Following a minibinder for a DUF1492 domain-containing protein, step by step

The surface covered here belongs to a DUF1492 domain-containing protein from Mogibacterium diversum; the sequence used may be one domain of it. At its centre, a short loop leads into a helix that displays a tryptophan, two tyrosines and several lysines. At one edge, the start of the chain lies close to an arginine further along that helix. The binder is an 82-residue minibinder built of helices. Every structure below, and every gain or loss, is a computed estimate rather than a measurement, and whether any of these designs truly binds is unknown.

Target sequence: MNINKYLMQIRFLNRKIRRLRADIEILREHCDLCAIELDPNKVQKSRNFSNPIDYVIDKERELNDAIREVDNKRSEIIKMIELVENPKAYEILYMYYVQEYEMKTICEILDITYSWGYKLKKTGLDIIRQKTTQ

Starting binder sequence: SKLKEIILKMLEEFREEAEKYGDEAFAKEVSEFMEAIKSSSDEDVLELLLQFFMKMLPDDEDEEEIEEIVKDMIEEAEEEVQ

Structure prediction before any mutation:
């Protein structure tokens, strides 16, 4: 199994969540700009199955459900990093895959050389690989 | 050569970090590689260094990425000598 490729899904899922949240914000802005009066006496129940407000409410619920599902998958993959008992290796993997820092930045923050930073990343990935091999 | 001296300094720091974190087997591996570098011609040093990190870095890195990583390590060590 290519552990790096598997953990890189976290970055993809991060972006997907950000996009879904942005879609909700766009949806909310469109609803605010619509001259839809929320007077209960003017809200119509037509045989056409929906009105603009019901569509927005249903769509926002769908987007929130999608976010929850994506976040559940993301959390499941992040649990792989929790297998790493080496504190420094764990920290590097979390910063790299979850927080999306570049290795140069990670090494500067942790005050380690680039060579040691990459060695620790390999150590962390090897621990995960070993614990997930059957 | 000046490049060989920079690379040996980088490897010395790498070995010291391995010892600091208790990885004596890896520290010995780095020490043995430093001796190989010392006995090599100046023309071969970069190829030897690249081969070392190709074995040490994760298998999912391609050769071009490893070359960039090694270049960055050398530049980091060069700046420390300054």
């Amino acid at each position: 199994m290519n552990i790096n490729k598997y953990l890189m899904q976290i970055r993809f899922l991060n972006r997907k969540i950000r996009r879904l949240r942005a879609d909700i914000e766009i949806l909310r802005e469109h609803c605010d700009l619509c001259a839809i009066e929320l007077d209960p006496n003017k809200v119509q129940k037509s045989r056409n199955f929906s009105n603009p407000i019901d569509y927005v409410i249903d769509k926002e619920r769908e987007l929130n459900d999608a976010i929850r599902e994506v976040d559940n998958k993301r959390s499941e993959i992040i649990k792989m990093i929790e297998l790493v008992e080496n504190p420094k290796a764990y920290e590097i993997l979390y910063m790299y895959y979850v927080q999306e820092y570049e290795m140069k930045t990670i090494c500067e923050i942790l005050d380690i050389t680039y060579s040691w930073g990459y060695k620790l990343k390999k150590t962390g990935l090897d621990i995960i690989r070993q614990k997930t091999t059957q | 050569s000046k490049l060989k001296e920079i690379i040996l300094k980088m490897l010395e720091e790498f070995r010291e970090e391995a010892e600091k974190y208790g990885d004596e087997a890896f520290a010995k591996e780095v020490s043995e590689f430093m001796e190989a570098i010392k006995s090599s011609s100046d023309e071969d040093v970069l190829e030897l260094l690249l081969q070392f990190f190709m074995k040490m870095l994760p298998d999912d890195e391609d050769e071009e990425e490893i070359e960039e990583i090694v270049k960055d390590m050398i530049e980091e060590a060069e700046e420390e000598v300054q």

In the starting model, binder helix 1 placed F14, E17, A18 and Y21 around target W116, with E17 also hydrogen-bonded to T113. F26, on helix 2, packed on W116 and K119. On helix 3, F53 lay on S115 and M56 on K119. The loop after it brought D60 to N4 and E61 to K121. Helix 4 set I69, D72, M73 and E76 along Y114 and Y118. This design was the first baseline, and each step below was compared with the best design so far.

Step 1. The substitutions were F14H and E76K on helices 1 and 4, F26S on helix 2, and D23E in the loop between helices 1 and 2. Together they were expected to reduce affinity greatly, so the baseline stayed. F14 and F26 had packed on W116 and K119, D23 had paired with K119, and E76 had hydrogen-bonded to the backbone of Y114. The model could not place the variant reliably, so its new contacts cannot be read. Perhaps the more polar H14 and S26 suited the tryptophan less well.

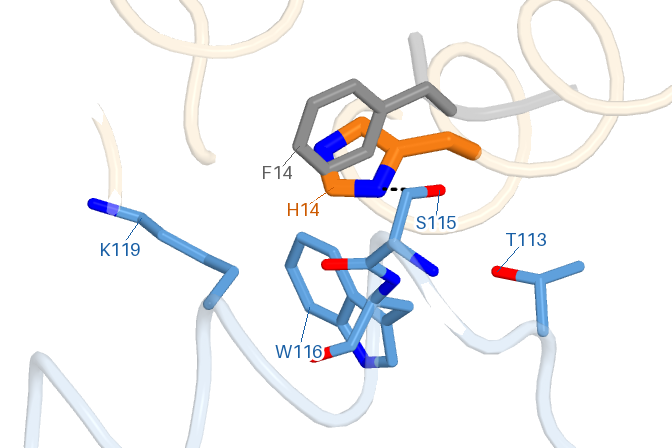
Close-up of F14H, with the old side chain in gray, the new one in orange and target residues T113, S115, W116 and K119 in blue. Dashes in these pictures mark polar contacts in a single prediction; only those that persist from model to model count as bonds in the text.

Step 2. This step joined A18T + M56A + E61D + E76L. The result was a far poorer predicted binder, and the baseline was kept. A18 had sat against W116, M56 had packed on K119, and E61 had formed a salt bridge with K121. E76 had touched T113 and Y114 and hydrogen-bonded to the backbone of Y114. No trustworthy placement emerged for the variant. One likely factor is that a leucine side chain cannot form that hydrogen bond.

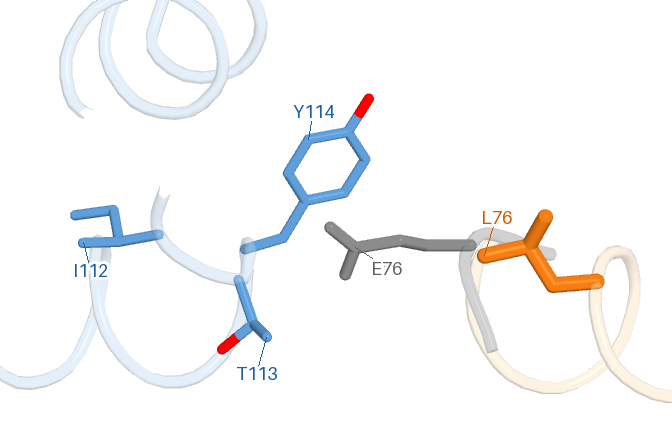
Close-up of E76L, laid onto the earlier design's pose, near target residues I112, T113 and Y114.

Step 3. E13L, F26Y, D60E and D72Y were introduced together. Predicted affinity fell sharply, and the baseline did not change. E13 had only grazed T113, while F26 had packed on W116 and K119. D72 had paired with K104 and lain against Y114, and D60 had hydrogen-bonded to the backbone of N4. The variant's own contacts were too uncertain to interpret. E60 keeps the negative charge of D60 but is longer, and may have fitted poorly beside N4.

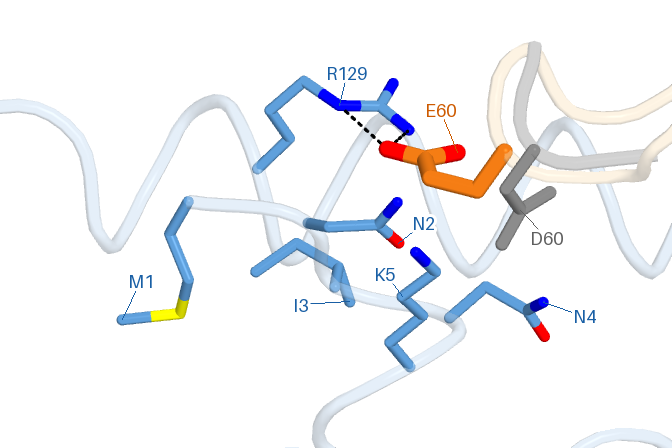
Close-up of D60E near target residues M1, N2, I3, N4, K5 and R129.

Step 4. Here Y21M on helix 1 was combined with I69F + M73K + E76S on helix 4. The variant was expected to bind much more weakly, so it was set aside. Y21 had packed on W116, I69 on Y118, and M73 on Y114, S115 and Y118, while E76 had held T113 and Y114. The modelled pose was again unreliable. Methionine has no aromatic ring to set against W116, which may be part of the cost.

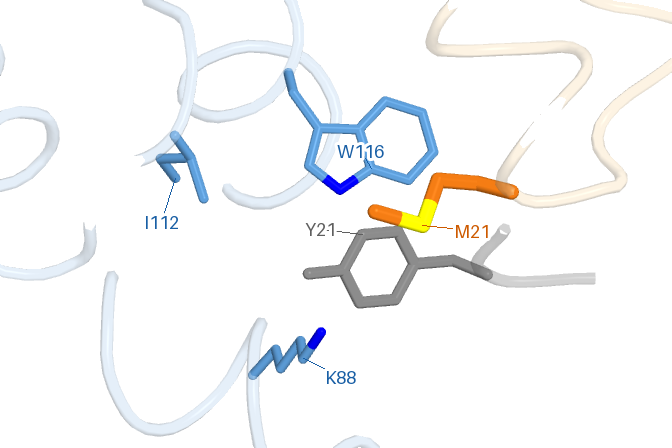
Close-up of Y21M near target residues K88, I112 and W116.

Step 5. Two neighbouring loop positions changed, D59E and E61Y. The pair was expected to enhance affinity, and both substitutions were carried into a new baseline. E61 had made a salt bridge with K121; Y61 made a hydrogen bond to it instead. D59 had no steady partner, and E59 lightly touched N2 and R129. The unchanged D60 gained a hydrogen bond to the backbone of I3. The longer E59 may simply reach the target more easily, but the pair was not tested separately.

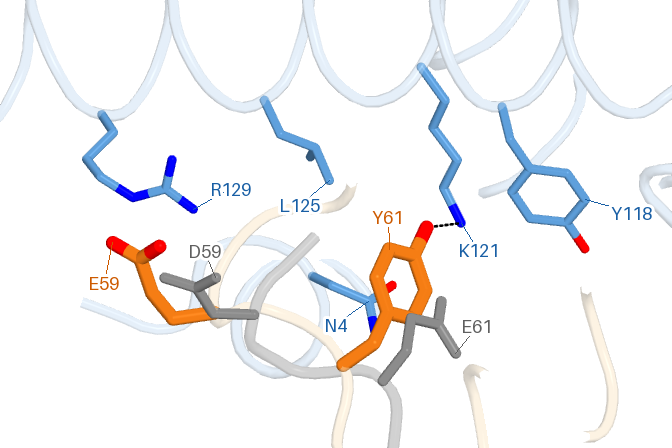
Close-up of E61Y and D59E near target residues N4, Y118, K121, L125 and R129.

Step 6. Three phenylalanines became leucine: F14L + F26L + F53L, on helices 1, 2 and 3. This gave a far poorer predicted binder, and the baseline remained. F14 had covered S115, W116 and K119, F26 had packed on K119, and F53 had only brushed S115. The replacements could not be located with confidence. Leucine is greasy but not aromatic, so the loss of rings around W116 and K119 is a plausible cause.

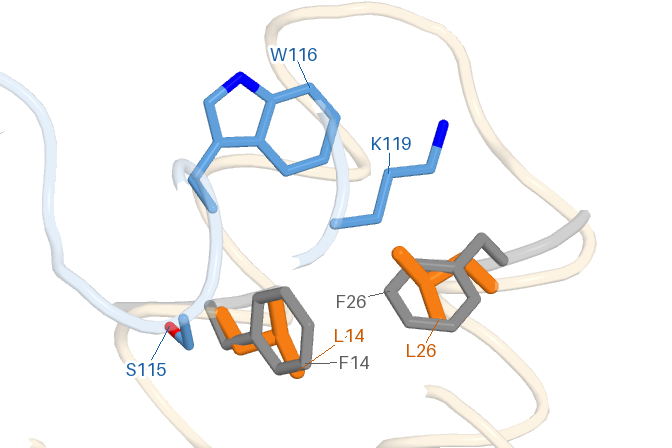
Close-up of F14L and F26L near target residues S115, W116 and K119.

Step 7. F14S and A18L on helix 1 were joined by D60N and Y61R in the loop. Affinity was predicted to drop heavily, and none of the four was kept. F14 and A18 had both packed on W116. D60 had formed a salt bridge with R129 and hydrogen bonds with the N-terminal stretch, despite lying close to like-charged D126. Y61 had hydrogen-bonded to K121. The variant had no dependable pose. R61 would bring a positive charge towards positive K121, a likely mismatch.

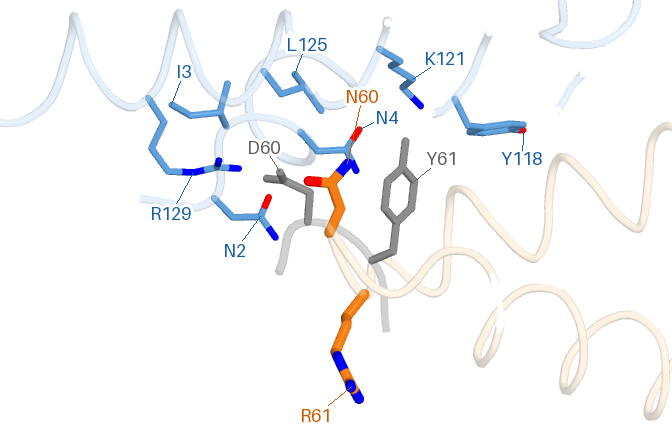
Close-up of D60N and Y61R near target residues N2, I3, N4, Y118, K121, L125 and R129.

Step 8. The substitutions were Y21V, Y61D and D72M. As a set they made a much poorer predicted binder, leaving the baseline in place. Y21 had packed on W116, Y61 had hydrogen-bonded to K121, and D72 had packed on Y114. What replaced these contacts could not be determined. Valine is much smaller than tyrosine and probably covered less of W116, though the other two changes may have contributed.

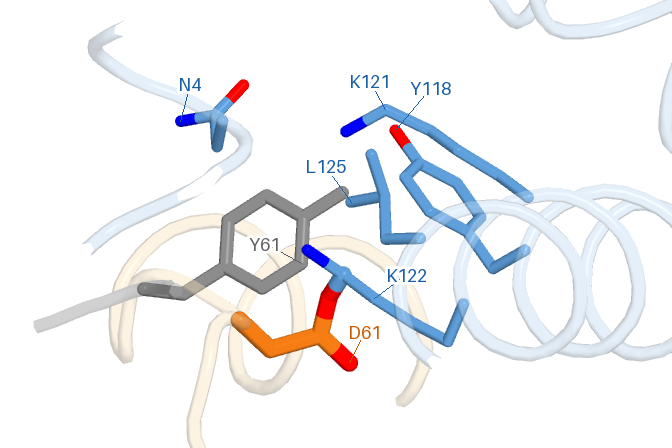
Close-up of Y61D near target residues N4, Y118, K121, K122 and L125.

Step 9. F53M on helix 3 was tried with E59I + D60N in the loop. The model expected a large loss of affinity, so the baseline stood. F53 and E59 had made only light contacts, with S115 and with N2 and R129 respectively. D60 was the better anchored, through its salt bridge with R129 and its hydrogen bonds to N2, I3 and N4. No firm pose was available for the variant. Asparagine is neutral, so it probably gave up the charge attraction to R129.

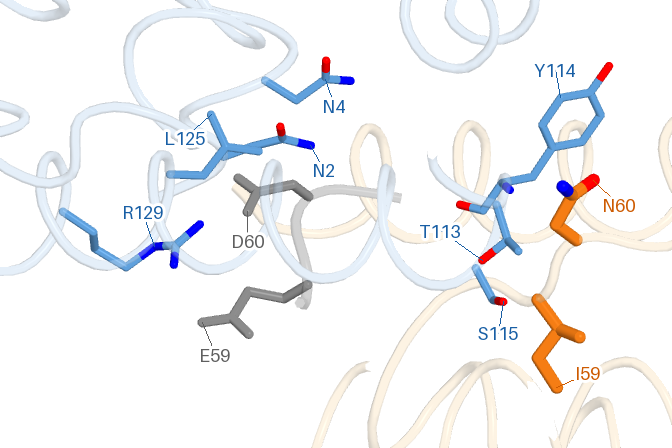
Close-up of D60N and E59I, laid onto the earlier design's pose, near target residues N2, N4, T113, Y114, S115, L125 and R129.

Step 10. This combination was E13I + E17I + F26Y + D72Q. It was a far poorer predicted binder and was not carried forward. E13 had scarcely met T113, F26 had packed on K119 and D72 on Y114. E17 had done more, hydrogen-bonding to the side chain and backbone of T113 while packing on W116. The new arrangement was unresolved. An isoleucine side chain cannot hydrogen-bond, which may explain some of the loss.

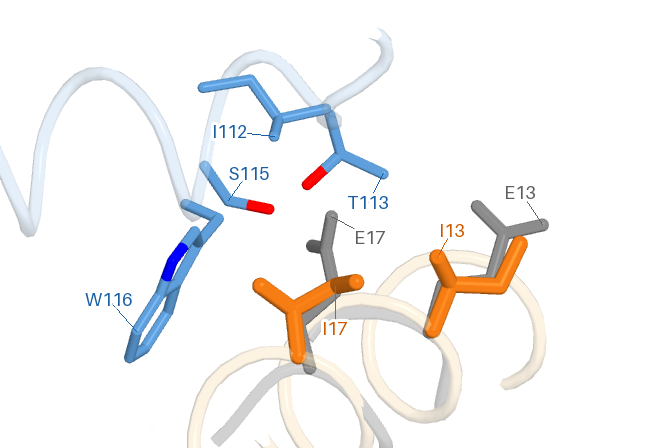
Close-up of E17I and E13I, laid onto the earlier design's pose, near target residues I112, T113, S115 and W116.

Step 11. M10N on helix 1 was paired with D72M and M73I on helix 4. The variant was a better predicted binder, and all three substitutions entered the new baseline. N10, formerly without a steady contact, lightly touched T113 and S115. M72 packed on K104 as well as Y114, while I73 kept S115 but lost Y114 and Y118. Elsewhere, Y21 gained a hydrogen bond to N86, whereas D23 lost its salt bridge with K119. The greasy M72 may suit the ring of Y114, but no single change can be credited.

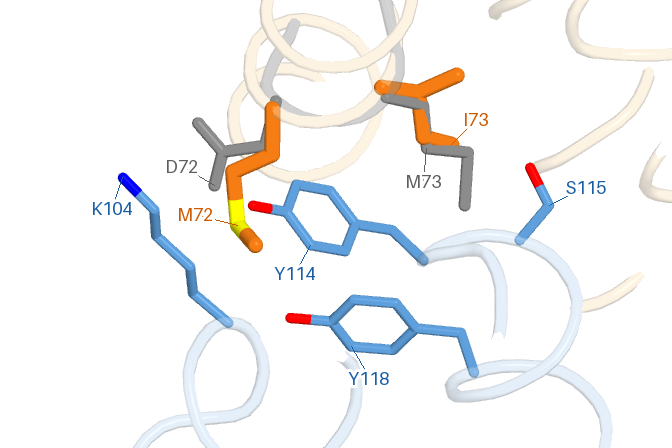
Close-up of M73I and D72M near target residues K104, Y114, S115 and Y118.

Step 12. E17K, M56Y, P58G and E76R were made together. They were expected to reduce affinity, plainly but not drastically, and the baseline was retained. This time the contacts could be read. K17 kept W116 but lost I112 and T113; R76 kept Y114 but lost T113 and the backbone hydrogen bond. Y56 moved from K119 to K122, and G58 lost a faint touch on K122. D23 regained its salt bridge with K119, but E59 lost one with K122. Losing the hydrogen bonds of the two glutamates probably outweighed the gains.

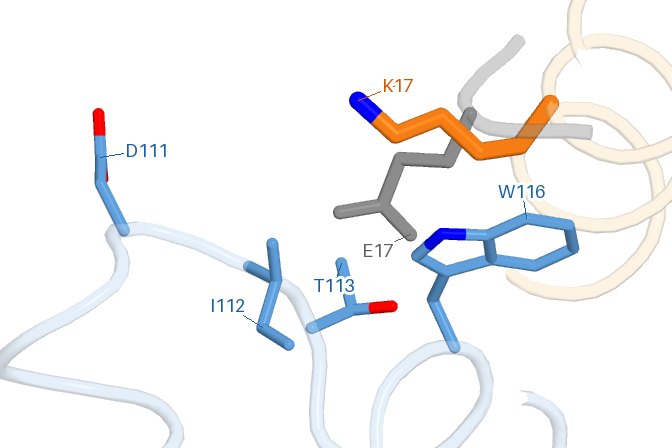
Close-up of E17K near target residues D111, I112, T113 and W116.

Step 13. The set was A18E + F53D + L57I + D60E. Predicted affinity fell by a large margin, and the baseline was unchanged. A18 had packed on W116, F53 on S115 and L57 on K122, while D60 had held R129 and the backbone of I3 and N4. The variant's pose was not reliable. Glutamate is larger than alanine and charged, so it may have been a poor neighbour for W116.

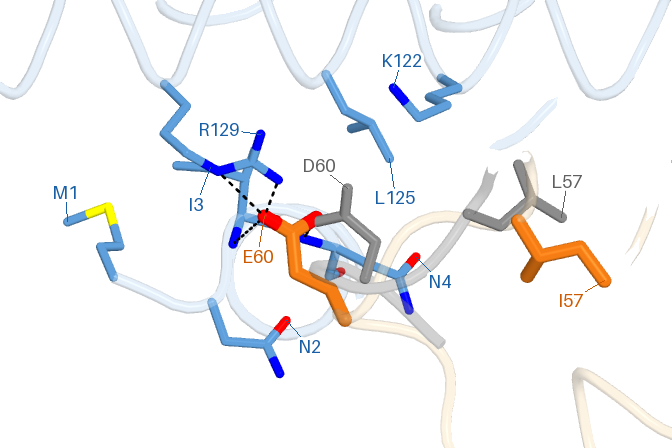
Close-up of D60E and L57I near target residues M1, N2, I3, N4, K122, L125 and R129.

Step 14. E13T, D23Y and F26I were combined. The outcome was a much poorer predicted binder, and the previous design stayed as the baseline. E13 and D23 had made only marginal contacts, with T113 and K119. F26 had packed on both W116 and K119. The substituted side chains had no settled positions. Isoleucine lacks the aromatic ring of F26, a possible reason for the loss.

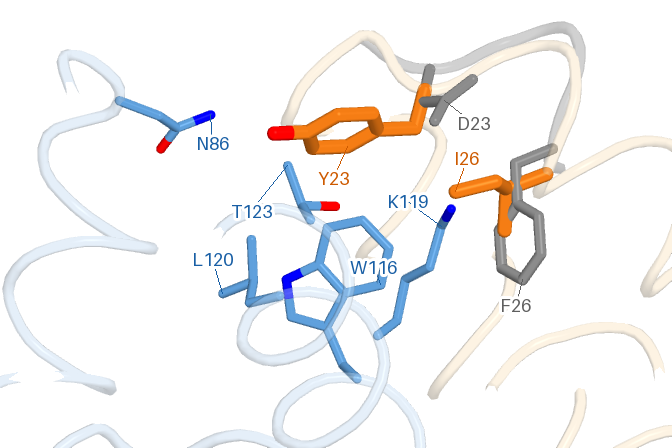
Close-up of F26I and D23Y, laid onto the earlier design's pose, near target residues N86, W116, K119, L120 and T123.

Step 15. Only the loop changed, through E59G and D60S. The pair was expected to reduce affinity greatly, and neither was kept. E59 had formed a salt bridge with K122 and packed on R129; D60 had paired with R129 and hydrogen-bonded to the backbone of I3 and N4. Both lay near like-charged D126. The model offered no dependable replacement contacts. Together the substitutions removed two negative charges beside K122 and R129, which probably mattered.

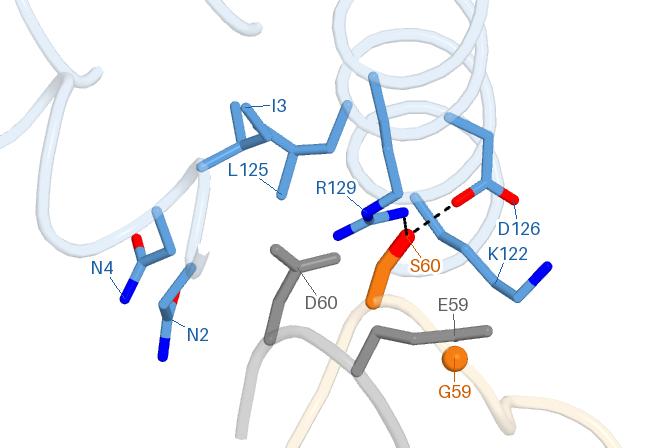
Close-up of D60S and E59G near target residues N2, I3, N4, K122, L125, D126 and R129.

Step 16. F14L, E59D and I73F were brought together. The result was a far poorer predicted binder, so the baseline held. F14 had packed on S115 and W116, I73 on S115, and E59 had bridged to K122. The new pose was too uncertain to compare. D59 keeps the charge but is shorter, and perhaps reached K122 less well; the other two substitutions could equally be involved.

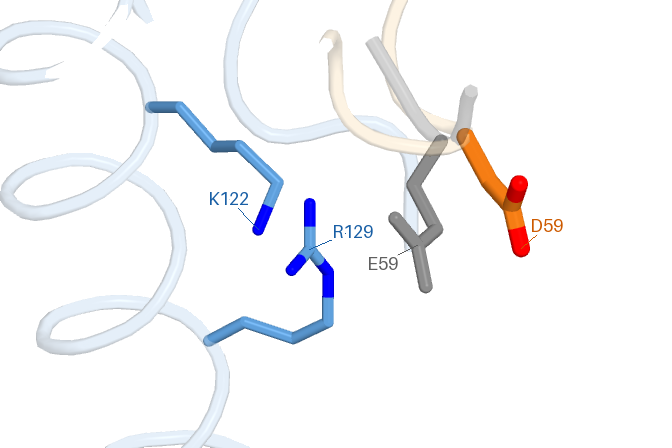
Close-up of E59D near target residues K122 and R129.

Step 17. Y61F in the loop was tested with I69K on helix 4. Affinity was predicted to fall sharply, and both were dropped. Y61 had packed on Y118 and hydrogen-bonded to K121, while I69 had also packed on Y118. Neither new side chain could be placed securely. Phenylalanine keeps the ring but has no hydroxyl, so the hydrogen bond to K121 could not form; I69K may have added to the loss.

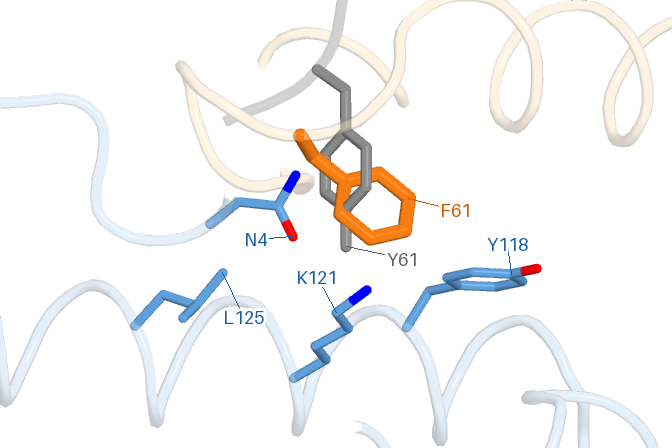
Close-up of Y61F near target residues N4, Y118, K121 and L125.

Step 18. L3M and E5R on helix 1 were joined by F53W and M56E on helix 3. This was a better predicted binder, and all four substitutions were carried forward. Positions 3 and 5 had no steady target contact before or after. W53 still packed on S115, while E56 exchanged packing on K119 for a salt bridge with it. Y61 lost its packing on Y118. The new charge pair may have helped, but the step does not separate it from the rest.

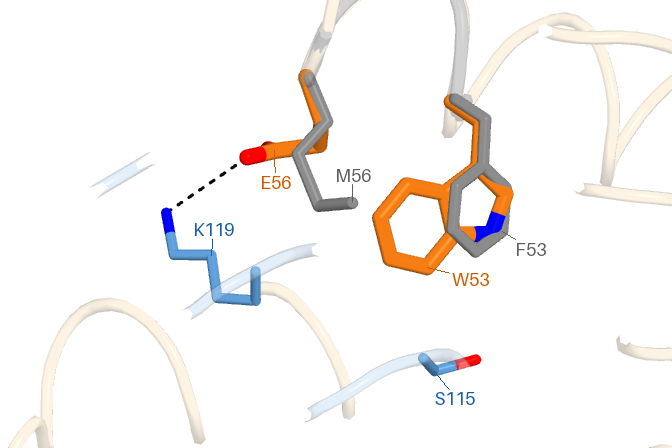
Close-up of M56E and F53W near target residues S115 and K119.

The design from step 18 was the best overall, and a far better predicted binder than the starting one. It carries L3M, E5R, M10N, F53W, M56E, D59E, E61Y, D72M and M73I.

Final binder sequence: SKMKRIILKNLEEFREEAEKYGDEAFAKEVSEFMEAIKSSSDEDVLELLLQFWMKELPEDYDEEEIEEIVKMIIEEAEEEVQ

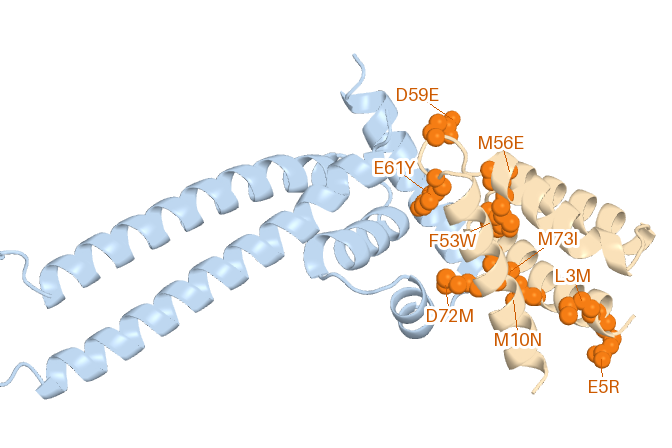
The whole final complex, with the target in pale blue, the binder in pale orange and the side chains that differ from the start as orange spheres.

What this target wants from a binder, as far as the predictions go, is an aromatic and greasy centre with well-placed negative charge around it. Around W116, they favor phenylalanine at 14 and 26, tyrosine at 21 and small alanine at 18; every set that altered one of these was predicted to be much poorer. Glutamates at 17 and 76 suit T113 and the backbone of Y114, and replacements there, whether greasy or positively charged, always came in losing sets.

In the loop, aspartate at 60 is favored beside R129 and the N-terminal stretch: glutamate, asparagine and serine all appeared in much poorer variants. Glutamate at 59 and tyrosine at 61 arrived together in a better design, and later changes at either came with large predicted losses. On helix 3, tryptophan at 53 and glutamate at 56 are supported only as part of a winning set, the latter facing K119. On helix 4, isoleucine at 69 suits Y118, and methionine at 72 with isoleucine at 73 is favored, though D72M also appeared in a losing set.

The predictions advise against trimming the aromatic side chains, placing positive charge near the target's lysines, or neutralizing the loop's acidic residues. Most of these substitutions were tested in groups, so each lesson is a strong hint about a position, not proof of what that residue does alone.